The target is a DinB superfamily protein from Bacteroidota.

Target sequence: MSFSIIEQLMLRDLQKCIAEVNAYTSDEHLWSVPQGVLNSGGTLALHMAGNLQHFMGHILGGTDYLRDREREFNVRNLTRAEVITEMEKAIIAVKHAFTQITGTDPNALFPDTLFGPDKTVAEILHMLLTHLSYHLGQLNYHRRITTIS

Starting binder: QSHANYAGLSPKEVGAVLKEVFREYKESGIKEESVLKAAIARVLKGHTSDEKYEIMQEVKDDPELAANVFEVLL

A model of the two together, with the target as the first chain:
Amino acid sequence: MSFSIIEQLMLRDLQKCIAEVNAYTSDEHLWSVPQGVLNSGGTLALHMAGNLQHFMGHILGGTDYLRDREREFNVRNLTRAEVITEMEKAIIAVKHAFTQITGTDPNALFPDTLFGPDKTVAEILHMLLTHLSYHLGQLNYHRRITTIS
Amino acid sequence: QSHANYAGLSPKEVGAVLKEVFREYKESGIKEESVLKAAIARVLKGHTSDEKYEIMQEVKDDPELAANVFEVLL
């Protein structure tokens, strides 16, 4: 119950990511890296999807997802539809994770120590949400820069 | 080049390696942060979550390096 707002915001921002990917005018633009930009929109989308499939799906939800973070940054040849499919898997992972943690005390410790042994489930959920929203902002501007009409 | 597998180093030793990697990056004139982050990821490979957290503590005195390491953990 206490997690419903965080879930709604994560799903809202993931849907916005899908809309942004779909709004590129070509698959080539999705992977361009203009001067002053570190990551293409495709890379940003794959990274957000991998991050959430790992921390939400695997760590919280107990799925067998095996993250390859390096591939999130090295893949250059997927279509917009293929990237959208990966983001849809992240939506499934987020929904699944929230069903698995129903009734969990928000102050319970996060079941992985990567970010610290004292981090709570609530703290990590907020960090993951802010990370998603941050990259959504980068994705929106990458799309605008690469699709100027 | 050494046969170093960084996974055999203590968090303090890995922190020192990351500081050296960052210093070399800054001196190189290379501006692509993706190059720096790839090097950081390679150094962190094979460490446990507990070790990566401890390594993070070892580099916190350099905010720019710490931010790049944190990004690699996400």

All structures and outcomes here are computed, with each effect inferred by comparing predicted interfaces rather than measured.

The first variant makes two swaps in the binder, Tyr53Glu and Glu71Ala. Against the incumbent, here the starting design, predicted binding is far weaker. Tyr53 had rested against the target's Phe115, Gly116 and Pro117, and Glu71 had made a backbone hydrogen bond to target Arg69. The variant finds no reliable binding position. A charged carboxylate is probably a poor substitute for a ring on that nonpolar loop, though either swap could be responsible.

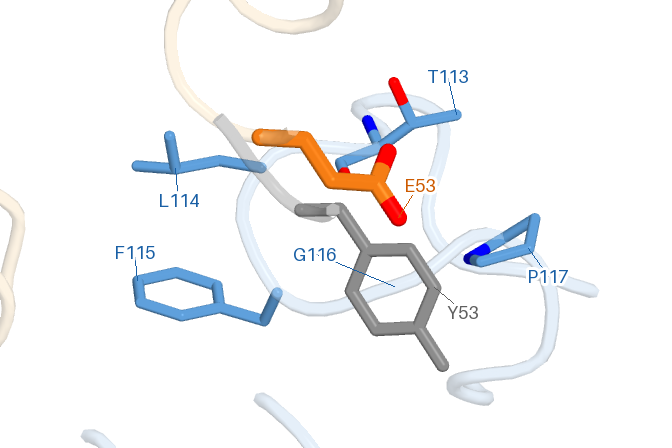
Tyr53Glu beside target residues Thr113 to Pro117, with the old side chain gray, the new one orange and the target's residues blue. Only one of the repeated predictions is pictured each time, with dashes for its possible hydrogen bonds; the text goes by what most predictions agree on, which may be fewer bonds.

The binder next takes Tyr53Met and Phe70Met. The predicted verdict is much worsened binding. Both rings, on the binder's fourth and fifth helices respectively, had leaned on target Phe115, and now the complex cannot be placed with confidence. Methionine is hydrophobic but flexible, which suggests that shape matters here too.

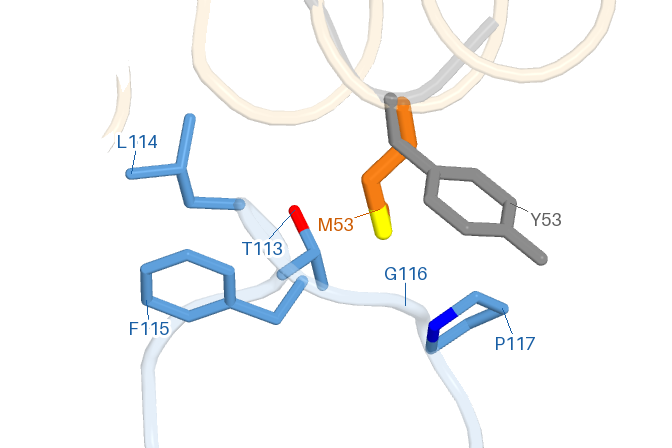
Tyr53Met, overlaid on the earlier pose, beside target Phe115, Gly116 and Pro117.

In the Ser49Leu and Tyr53His variant, the modelled bond with the target is far weaker than in the incumbent. Binder Ser49 had hydrogen-bonded to target Asp112 and touched Leu114. Leucine lacks the hydroxyl for such a bond, and histidine offers a smaller, more polar ring than tyrosine. Either could explain why no dependable pose emerges.

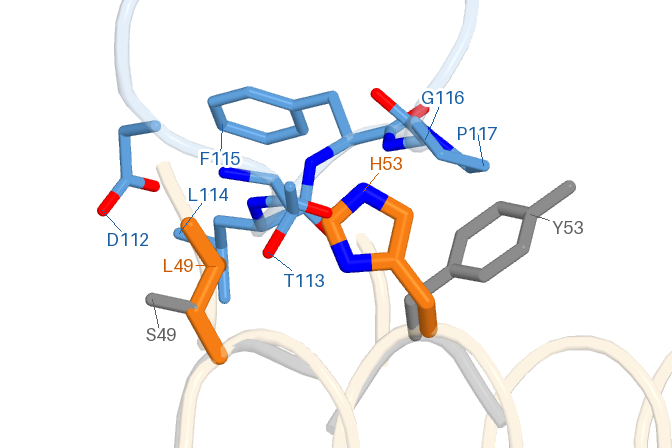
Tyr53His and Ser49Leu, overlaid on the earlier pose, along target residues Asp112 to Pro117.

With Glu71Lys and Leu74Val, the predicted advantage goes plainly to the incumbent. Lys71 keeps the backbone hydrogen bond to target Arg69. At the binder's C-terminus, Val74 keeps the backbone bonds to target Asn51 and Arg67 and still touches Phe115 and His131, but no longer reaches Met127. The shorter side chain may fill this site less well, although the charge reversal at position 71 could also contribute.

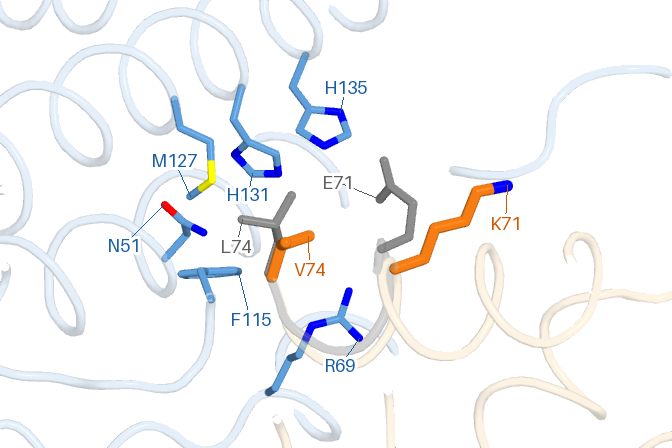
Leu74Val and Glu71Lys among target Asn51, Arg69, Phe115, Met127, His131 and His135.

Lys37His with Met56Arg is predicted to bind plainly more strongly, and becomes the incumbent. Neither residue at binder position 37 holds a steady contact. Met56 had none either, whereas Arg56 grazes target Leu114 and Phe115. Its long reach and hydrogen-bond donors could suit an exposed loop, but so light a contact is only a partial explanation.

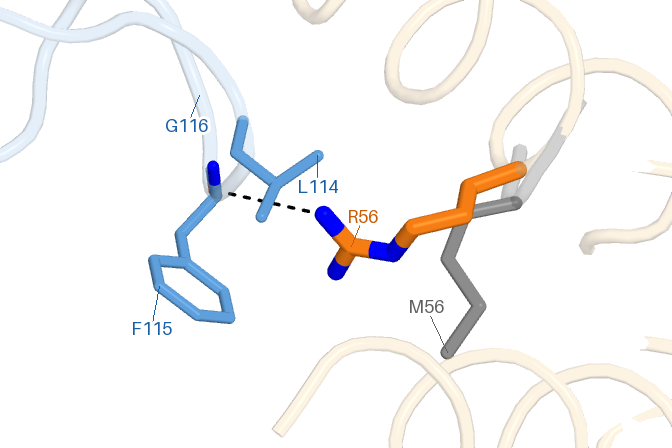
Met56Arg near target Leu114, Phe115 and Gly116.

For Lys45Gly and Glu71Tyr, the computed verdict is a severe loss of binding. The incumbent's Lys45 lies in a loop with no lasting target contact, while Glu71 makes its backbone bond to target Arg69. No trustworthy pose remains. Glycine may loosen the binder's loop, or tyrosine may be too bulky for position 71.

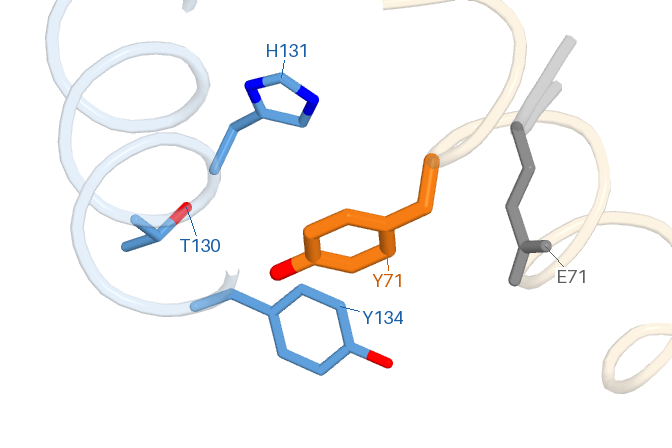
Glu71Tyr near target Thr130, His131 and Tyr134.

In the His37Lys and Pro63Glu variant, binding is expected to be about as strong as in the incumbent, which stays. Neither binder position engages the target steadily, before or after. Since restoring Lys37 costs nothing evident in this pairing, Arg56 is the likelier source of the earlier gain.

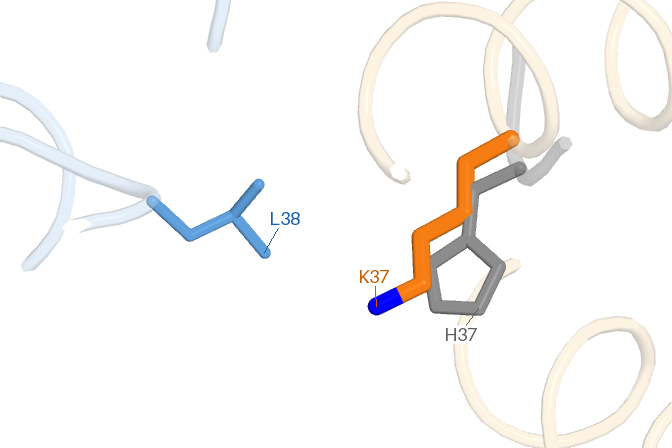
His37Lys near target Leu38.

Glu33Ile and Arg56Ser leave the incumbent with a large predicted advantage. Binder Glu33 had lain against target Leu38, but isoleucine loses that contact despite being more hydrophobic. Ser56 likewise loses arginine's light touch on target Leu114 and Phe115, presumably because it is too short. A new contact between binder Leu73 and target Phe115 does not make up the difference.

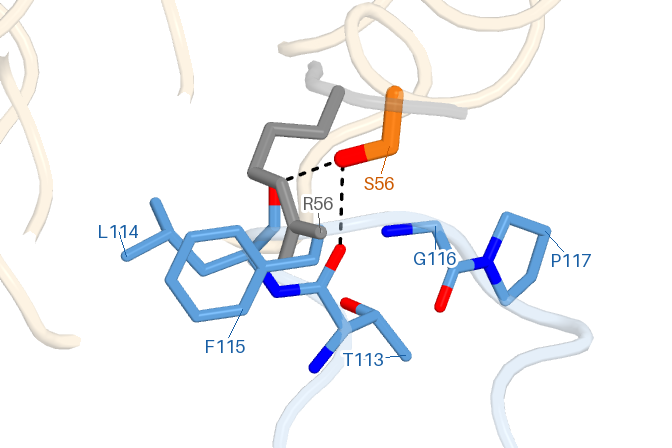
Arg56Ser, with the old binder overlaid on the new pose, beside target residues Thr113 to Pro117.

Ser49Val with Arg56Val is predicted to bind far more weakly. The incumbent's Ser49 hydrogen-bonds to target Asp112 and sits against Thr113 and Leu114, and its Arg56 skims the same loop. The variant has no convincing pose. Valine offers neither serine's hydroxyl nor arginine's length, and its branched shape is less suited to a helix.

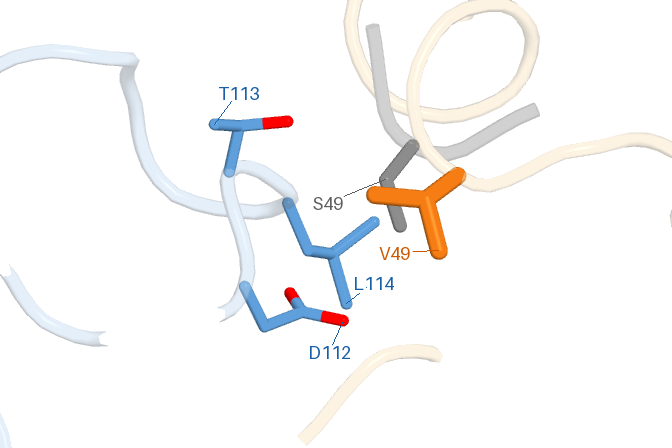
Ser49Val beside target Asp112, Thr113 and Leu114.

Phe70Leu and Val72Thr draw a predicted verdict of roughly steady binding, and neither is kept. Binder Leu70 meets target Phe115 as phenylalanine did, so an aromatic ring seems dispensable there. Thr72 resembles valine in shape and preserves the backbone hydrogen bond to target Arg69.

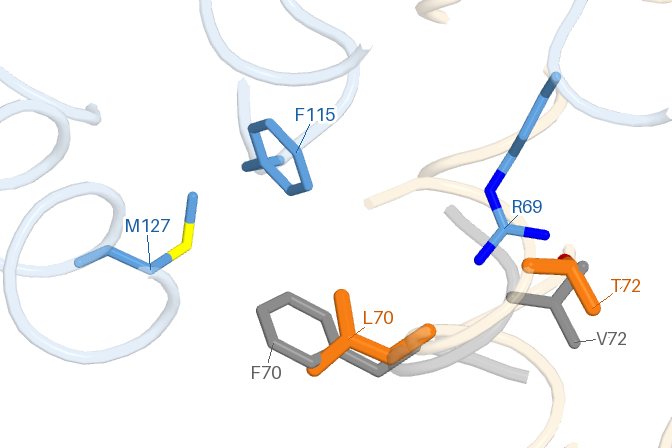
Phe70Leu and Val72Thr near target Arg69, Phe115 and Met127.

In the Lys52Gly and Tyr53Ser variant, the modelled association is much weaker than in the incumbent. Binder Lys52 had covered target Leu114, with Tyr53 covering Phe115 to Pro117. The swaps strip most of that side-chain surface away, and glycine may also destabilize the helix, which could account for the uncertain placement.

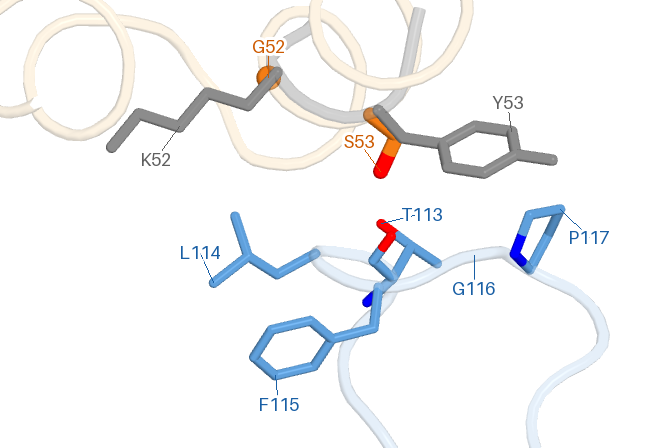
Tyr53Ser and Lys52Gly, overlaid on the earlier pose, along target residues Thr113 to Pro117.

Set against Glu33Asp and Tyr53Ile, the incumbent holds a wide predicted lead. Aspartate shortens the side chain that touched target Leu38, isoleucine replaces the flat ring on the target's Phe115 loop, and the pose becomes unreliable. Acidic, polar and hydrophobic replacements for Tyr53 have now all fared badly. This suggests that its broad ring matters, though each came with a second swap.

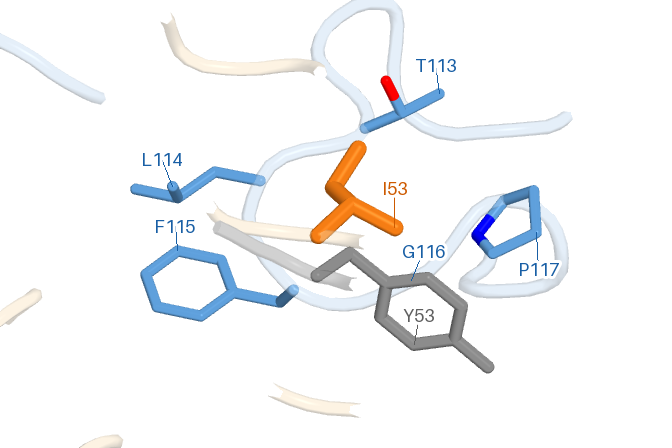
Tyr53Ile beside target Phe115, Gly116 and Pro117.

Arg56Lys with Val72Thr gives far weaker computed binding. With no credible pose, neither the light contact at position 56 nor the bond from position 72 to target Arg69 can be traced. Thr72 was tolerated alongside Leu70, so suspicion falls on lysine, and positive charge alone seems not to replace arginine. The contacts do not explain so large a loss, since the starting design held a pose with Met56.

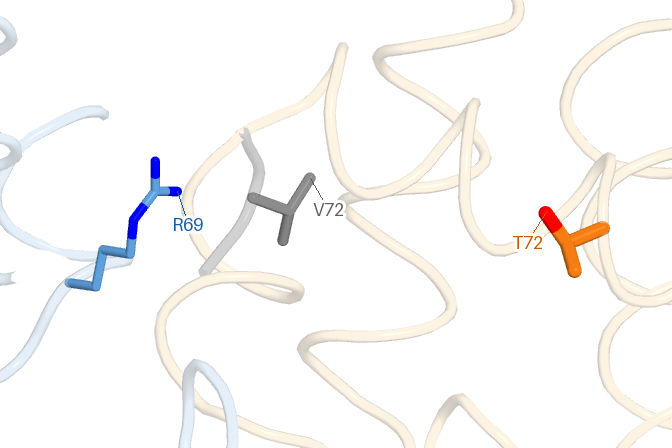
Val72Thr, overlaid on the earlier pose, near target Arg69.

After Val17Ile and Asn68Glu, predicted binding is essentially unchanged, and the incumbent stands. These positions, on the binder's second and fifth helices, make no persistent target contact in either form, which probably explains their tolerance.

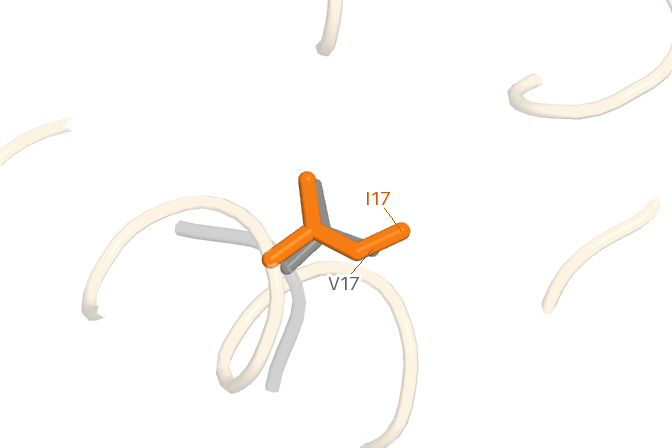
Val17Ile, with no target residue close enough to be drawn.

In the Lys52Pro and Phe70Tyr variant, the expected bond with the target is far weaker than in the incumbent. The original residues lay against target Leu114 and Phe115 respectively, and the variant cannot be positioned reliably. Proline probably distorts the binder's fourth helix, while tyrosine may push a hydroxyl into nonpolar surroundings.

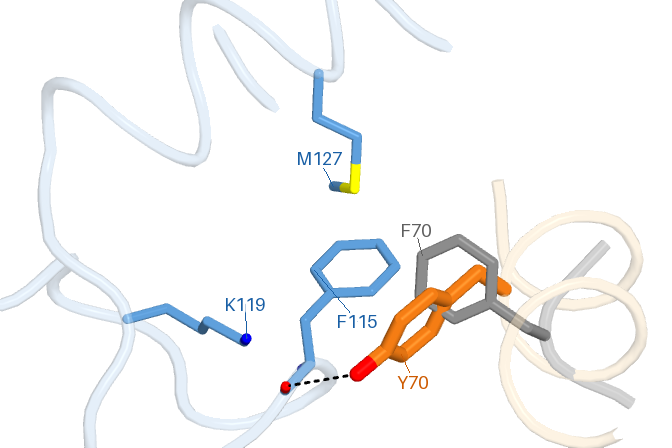
Phe70Tyr near target Phe115, Lys119 and Met127.

With Glu33Gln and Lys52Leu, a large predicted advantage goes to the variant, which becomes the incumbent. Gln33 keeps the contact with target Leu38, adds a hydrogen bond between their backbones, and bonds to Asn39. Unlike glutamate, its amide can donate as well as accept hydrogen bonds. Leu52 rests on target Leu114 as lysine did, but offers a wholly nonpolar side chain.

Nearby, binder Glu32 gains a contact with target Val33 and a salt bridge to Arg76, and binder Ser34 gains a backbone hydrogen bond to Asn39. Binder Glu71 gives up its bond to target Arg69. The interface appears to have resettled, and neither swap can be credited alone.

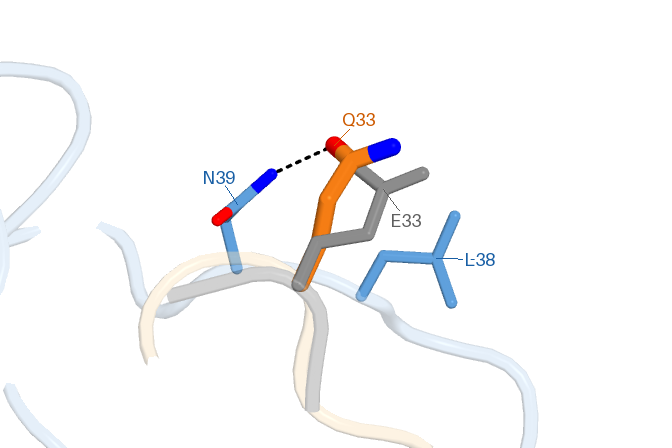
Glu33Gln, with the old binder overlaid on the new pose, beside target Leu38 and Asn39.

This variant is the best overall, carrying Glu33Gln, Lys37His, Lys52Leu and Met56Arg. It is predicted to bind far better than the starting design, with a confidently modelled interface.

Final binder: QSHANYAGLSPKEVGAVLKEVFREYKESGIKEQSVLHAAIARVLKGHTSDELYEIRQEVKDDPELAANVFEVLL

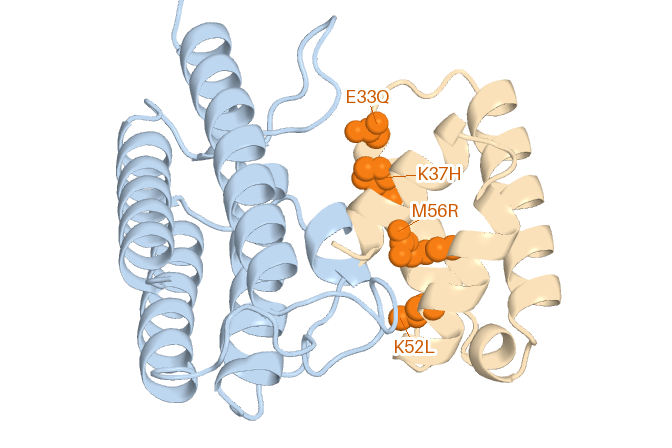
The final complex, with the target pale blue, the binder pale orange and the side chains that differ from the start as orange spheres.

The predictions favor a binder that covers the target's loop from Asp112 to Pro117. That means a small hydrogen-bonding Ser49 at Asp112, Asp50 bonding to Thr113, a nonpolar Leu52 on Leu114, and Tyr53's ring across Leu114 to Pro117. Arg56, which in the final model bonds to the backbone of target Leu114, is preferred, and either phenylalanine or leucine appears to serve at position 70 against Phe115.

At the binder's C-terminus, the models favor backbone hydrogen bonds to target Asn51, Arg67 and Arg69, a Leu74 long enough to reach Met127, and Glu71, which ends up bonded to target His47, His131 and His135. Around the binder's third helix, they favor Gln33 and Ser34 bonding to target Asn39, salt bridges from Glu32 to target Arg76 and from Arg42 to target Glu70, and His37 and Ala38 against target Phe73.

Although every swap was tried in a pair, the predictions argue against replacing Tyr53 or Glu71, putting a hydrophobic residue at 49, shortening positions 33, 56 or 74, or placing glycine or proline at 52.